# Shaping a minibinder against a Lachnospiraceae CdiI protein

The starting design was an 87-residue helical minibinder, modelled with three of its helices against a CdiI immunity protein domain-containing protein from Lachnospiraceae.

Target sequence: MNRFEIVKKYIDEYDYYDLLACGAPNDEFDSYSRKFANTITEKDSIEDIARLISETIDKAFAEEIKPEKFLETAKLIRKELYGDSE

Starting design: MDFEKVLEIIEEILEKIGGKEGDQLRSIMEHQIDKAEKGELTVEELEETIKTVEEKKKKNAGKEKKVKRYERILEMLNIILDALKSQ

Co-folded model of the target and the binder:
Amino acid sequence: MNRFEIVKKYIDEYDYYDLLACGAPNDEFDSYSRKFANTITEKDSIEDIARLISETIDKAFAEEIKPEKFLETAKLIRKELYGDSE
Amino acid sequence: MDFEKVLEIIEEILEKIGGKEGDQLRSIMEHQIDKAEKGELTVEELEETIKTVEEKKKKNAGKEKKVKRYERILEMLNIILDALKSQ
Repeated sequence: MNRFEIVKKYIDEYDYYDLLACGAPNDEFDSYSRKFANTITEKDSIEDIARLISETIDKAFAEEIKPEKFLETAKLIRKELYGDSE
Repeated sequence: MDFEKVLEIIEEILEKIGGKEGDQLRSIMEHQIDKAEKGELTVEELEETIKTVEEKKKKNAGKEKKVKRYERILEMLNIILDALKSQ
């Protein structure tokens, strides 16, 4: 999988606000996932990635969502992008 | 029923919601209407989606903002459902 496909898998799995479950198209989050794939580097910590996701997505709903909600998603993204194949 | 009129009604609801929430809910509604217009959405399929939203609303009872969001989604999905059933 390329970088975008890796990020998309985990962002769609999170399904922020249940948009996909409520009938949004499968590419609903793709603009966000593409931004994350192009922005994240190996120097970003799990916390940095969680903050990027939080700040990018949650502004759409005028609610403050703590980056902690995205830590697991960020961990999985970082691991698959930069982790050992072992 | 004319899905063009359905879209007009739903667009008015979405405009009153406004902001980024309106944009997110528009994505749902335009997708469902497009599938309905193309004959790619069945009554049973839409009823399953509505049931899912009702279950999520129930699980979030007491969270006023989330409940209102699900209620807005249900209102619009039921408008689409009524139109689909009248085919």

On the binder's helix 2, K20 packed on target A60, Q24 on target L19 and F61, I28 on target C22 through A24, and H31 on target A24 and P25. Binder S27 and Q32 hydrogen-bonded to target E28 and the G23 backbone, respectively. Helix 3 laid T49 and V53 on target C22, while its K56 formed a salt bridge with target D18. On helix 4, R69 met target Y17, Y70 hydrogen-bonded to target D18, and I73 touched target C22.

Every structure and outcome here came from computer prediction, not from an assay. Each round made substitutions in the incumbent, the best binder so far, and was ranked against it.

## Helix 2 and its partners on helix 4

Round 1 combined Q24→R, S27→H and R69→S, and ranked far lower. The original residues had reached target L19, F61, E28 and Y17. The variant could not be placed reliably, so its new contacts were unknown.

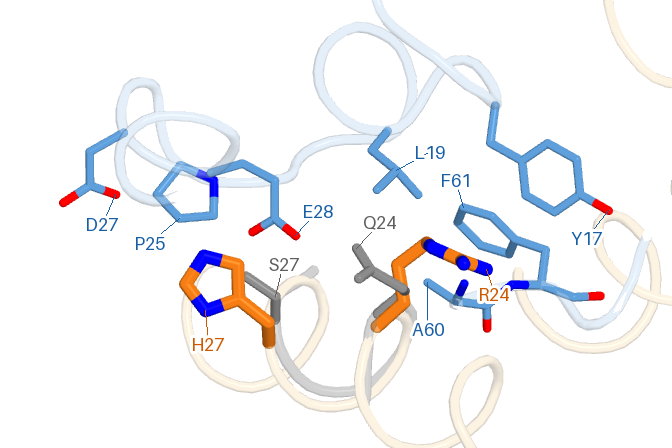
Q24→R and S27→H overlaid on the earlier pose near target L19, E28 and F61, with old side chains gray, new ones orange and target residues blue. These views use one predicted model apiece and draw its polar contacts as dashes; the text counts only contacts that most of the models share.

Round 2, I28→S with R69→M, also fell far below the incumbent, with no dependable pose. Small, polar serine may have been a poor replacement for the isoleucine covering target C22 through A24, though methionine also lacked the group with which arginine could bond to target Y17.

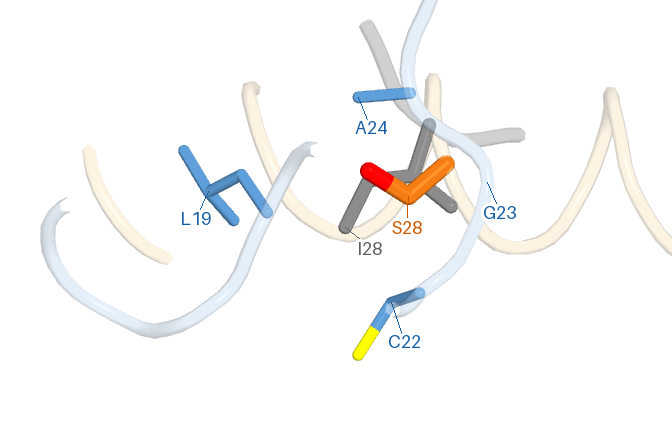
I28→S beside target L19, C22, G23 and A24.

K20→E, H31→Y and R69→N ranked far lower in round 3. They reversed a charge beside target A60, enlarged the ring over target P25 and shortened the side chain at target Y17. The pose was too uncertain to show which mattered.

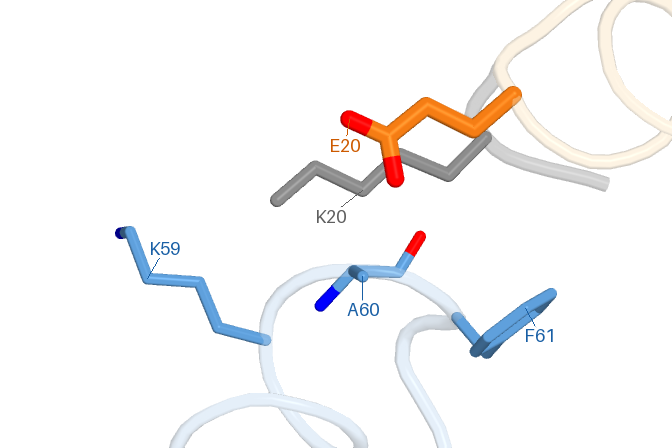
K20→E near target K59, A60 and F61.

Round 4 introduced K20→P, H31→N and Y70→K, which ranked higher and became the incumbent. Proline packed on target A62 instead of A60. Asparagine gave up packing on target A24, kept P25 and added a hydrogen bond to the G23 backbone. Lysine replaced tyrosine's hydrogen bond to target D18 with a salt bridge and packed on D18 and C22. Both new polar contacts plausibly helped, but neither was tested alone.

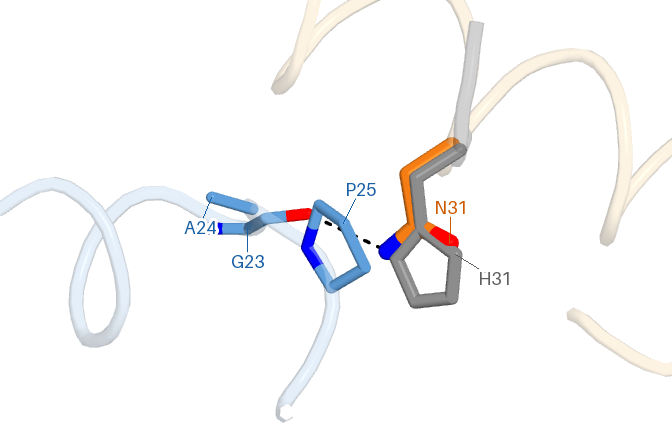
H31→N beside target G23, A24 and P25.

In round 5, Q24→E, I28→V and R69→L dropped far down the ranking and yielded no trustworthy pose. A negative charge near the nonpolar target L19 and F61 was one possible cost, alongside smaller side chains at target C22 and Y17.

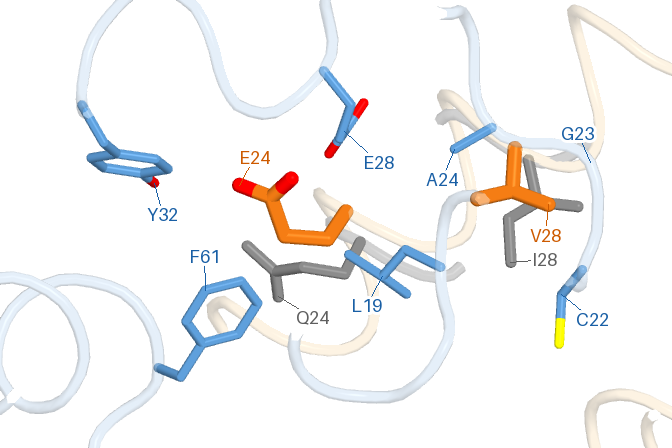
I28→V and Q24→E near target L19, C22, E28 and F61.

P20→V, Q32→P and the reversion K70→Y ranked far lower in round 6, again without a settled pose. Tyrosine could not keep the salt bridge to target D18. Proline could not replace glutamine's hydrogen bond to target G23, and may have bent helix 2.

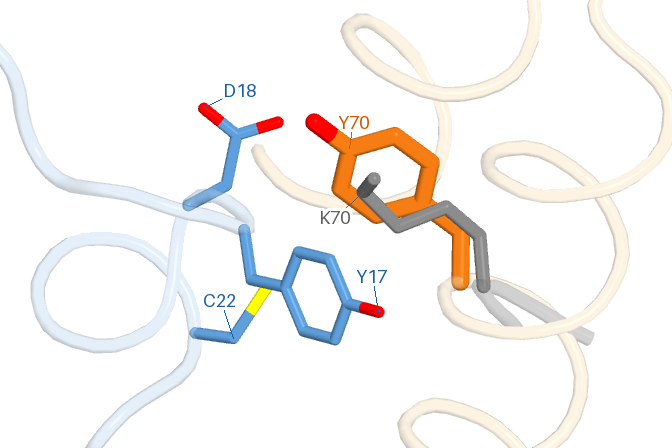
K70→Y overlaid on the earlier pose beside target Y17, D18 and C22.

## Around target Y17, D18 and C22

Round 7 made a single substitution, R69→F, and the design ranked higher, becoming the incumbent. Arginine had packed on target Y17 alone, whereas phenylalanine covered both Y17 and L19, suggesting that this patch suited an aromatic ring. Binder K65 gained hydrogen bonds to the backbone of target F61 and A62, and binder K66 settled on Y17. Meanwhile, binder Q24 left target L19 and binder K70 left target C22.

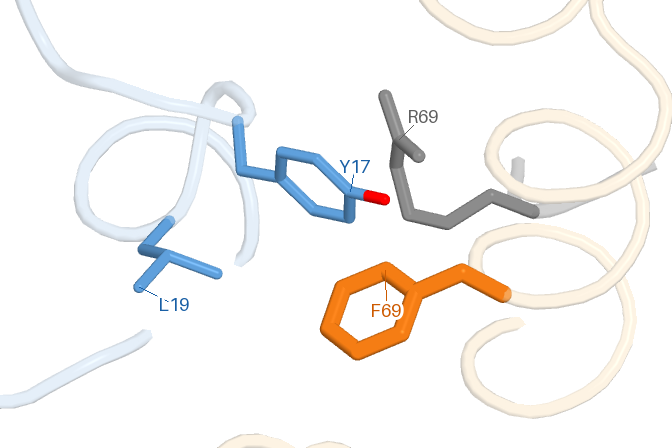
R69→F against target Y17 and L19.

Round 8 tried P20→F, F69→L and K70→L, and landed far lower. Where proline had grazed target A60, phenylalanine packed on target Y17 and F61. However, binder L69 no longer reached target L19, L70 gave up the D18 salt bridge, and K65 lost its backbone bonds. A new bridge from binder K66 to target D18 apparently did not compensate.

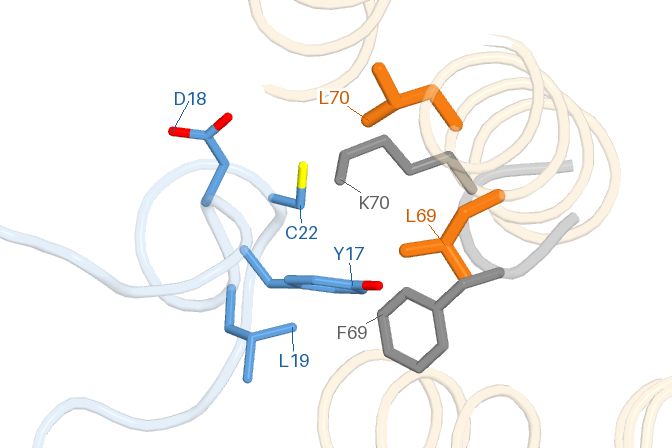
K70→L and F69→L beside target Y17, D18, L19 and C22.

With N60→S and I73→N, round 9 ranked far lower. Binder position 60 lost only a faint contact with target D18. Position 73 traded packing on target C22 for a backbone hydrogen bond, and binder K65's backbone bonds disappeared. Nonpolar cover for the cysteine may have been worth more than the new bond.

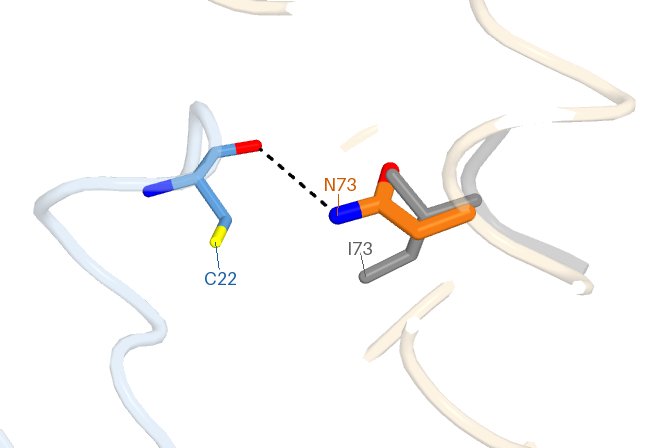
I73→N beside target C22.

V53→N, K56→R and F69→L put round 10 far beneath the incumbent, with no credible placement. Arginine kept the charge facing target D18, so the polar replacement at target C22 and the missing ring at Y17 were likelier, though unproven, causes.

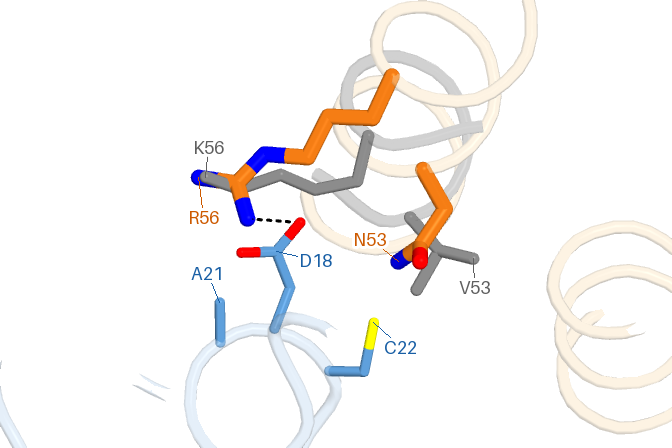
K56→R and V53→N near target D18, A21 and C22.

Round 11 brought S27→R, K56→Q and I73→A, and ranked lower. Arginine turned the hydrogen bond with target E28 into a salt bridge, but glutamine surrendered the bridge to target D18 and alanine fell short of target C22. Binder T52 also left target A21, and K65 lost its backbone bonds. These losses probably outweighed the gains.

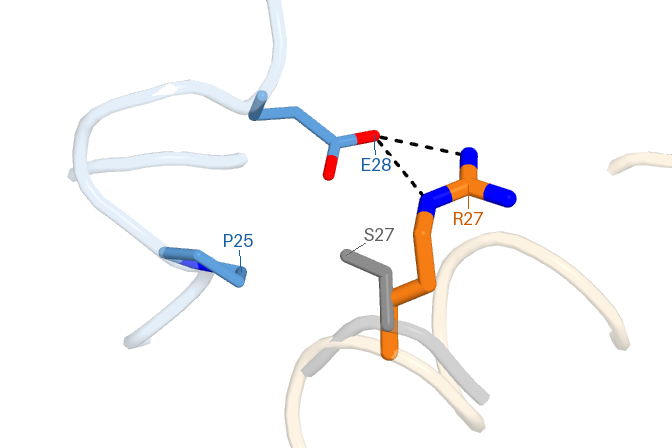
S27→R beside target P25 and E28.

## The target's F61–E63 edge

The pair I28→L and K65→H ranked far lower in round 12. Leucine retained isoleucine's contacts with target C22 through A24. Histidine abandoned lysine's bonds to the target F61 and A62 backbone and its salt bridge with E63, bonding to and packing on Y17 instead. That shift seemed the likelier cause, though leucine's shape could also have mattered.

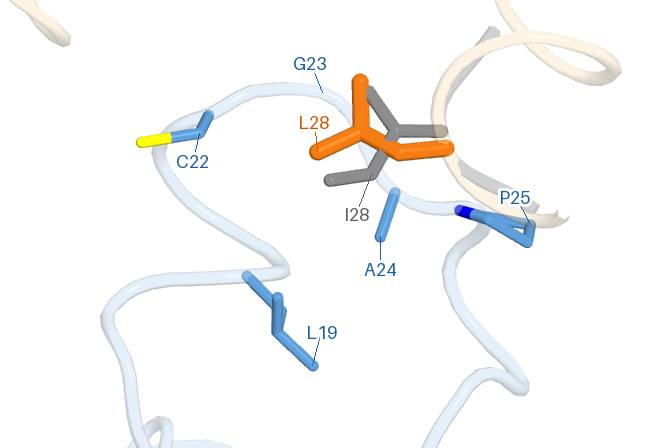
I28→L among target L19, C22, G23, A24 and P25.

Round 13, Q24→S with K65→R, ranked higher and took over as incumbent. Serine packed on target L19 where glutamine had touched F61, and binder P20 now rested on target A60 and F61. Arginine kept both backbone bonds and the bridge to target E63. Its broader charged group may have fitted better, or serine may have made room; the round could not separate the two.

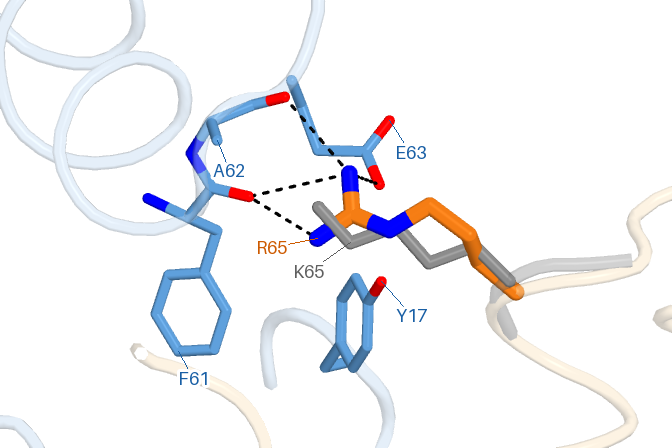
K65→R near target Y17, F61, A62 and E63.

## Away from the contact surface

M1→P, L7→M and E75→D left the ranking about level in round 14, and the incumbent stayed. None of these positions held a steady target contact before or after.

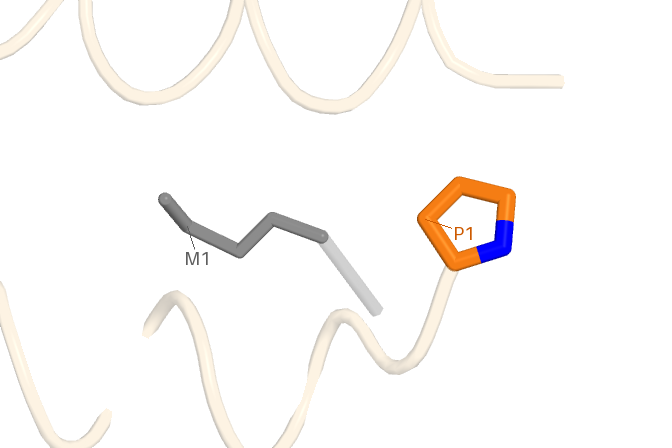
M1→P with the old binder overlaid on the new pose, and no target residue close enough to draw.

Round 15, E48→R and S86→A, likewise roughly tied and was not kept. Neither position engaged the target, which probably explained why even a charge reversal mattered little.

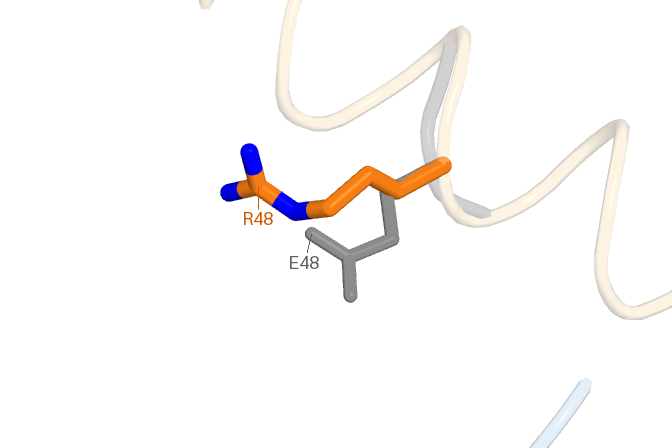
E48→R, with no target residue close enough to draw.

## Helices 3 and 4 at target Y17 and D18

In round 16, F69→S, K70→R and I73→L ranked far lower. Arginine preserved the bridge to target D18 and leucine still packed on target C22. Serine, though, only brushed target Y17 and missed L19, and binder R65 lost its bridge to target E63. Losing the ring was the most plausible explanation.

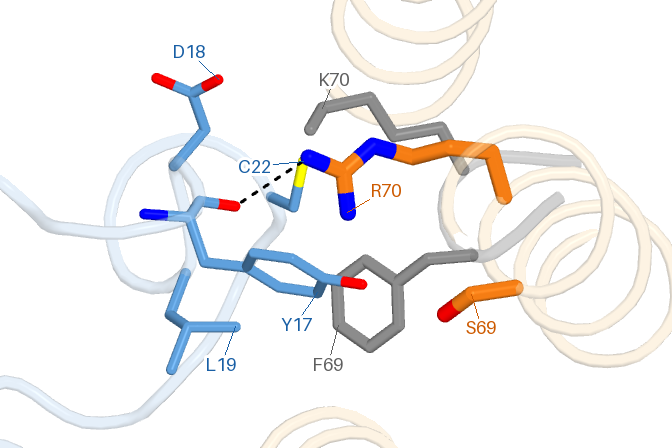
K70→R and F69→S beside target Y17, D18, L19 and C22.

K56→Y and K66→F sent round 17 far lower. The new rings still packed on target D18 and Y17, respectively, but position 56 lost its salt bridge and binder K70 stopped packing on D18. Removing two positive charges near this aspartate probably hurt.

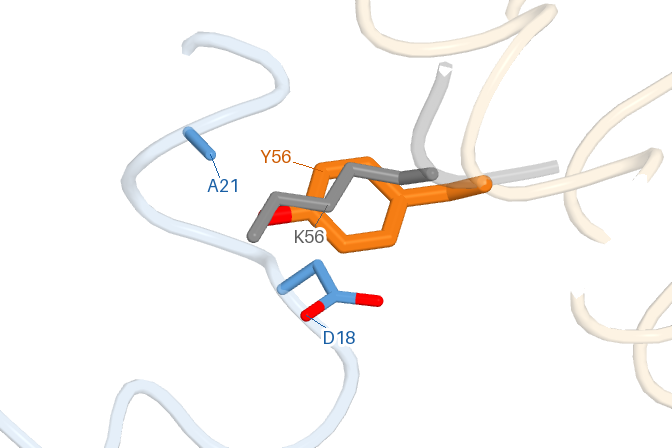
K56→Y beside target D18 and A21.

## What the predictions favor

The round 13 design was the best overall, ranking far higher than the start with a confidently predicted interface. It carried K20→P, Q24→S, H31→N, K65→R, R69→F and Y70→K.

Final design: MDFEKVLEIIEEILEKIGGPEGDSLRSIMENQIDKAEKGELTVEELEETIKTVEEKKKKNAGKERKVKFKERILEMLNIILDALKSQ

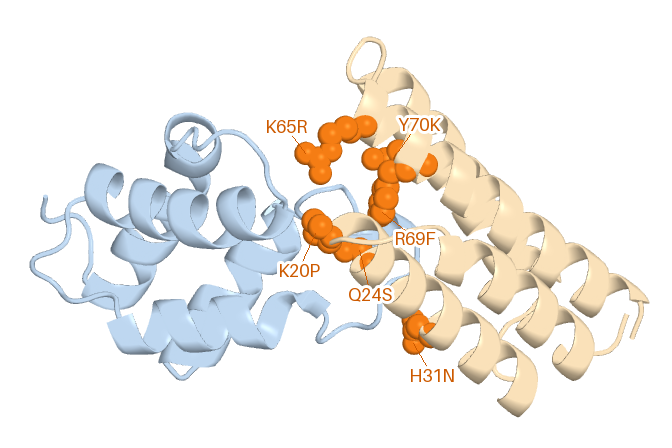
The final complex, target pale blue and binder pale orange, with side chains that differ from the start as orange spheres.

The predictions favor phenylalanine at binder position 69, spanning target Y17 and L19, the only gain traced to one substitution. From grouped substitutions, they suggest lysines at binder 56 and 70 for target D18, and a long, positive side chain at 65 for the target's F61–E63 edge. Target C22 appears to want nonpolar cover from binder I28, V53 and I73, while the exposed G23 backbone suits the amides of binder N31 and Q32. Compact binder P20 and S24 fit against target A60, F61 and L19.

The predictions argue against giving up the ring at 69, removing positive charge near target D18 or E63, and putting small or polar side chains in place of the nonpolar ones around target C22.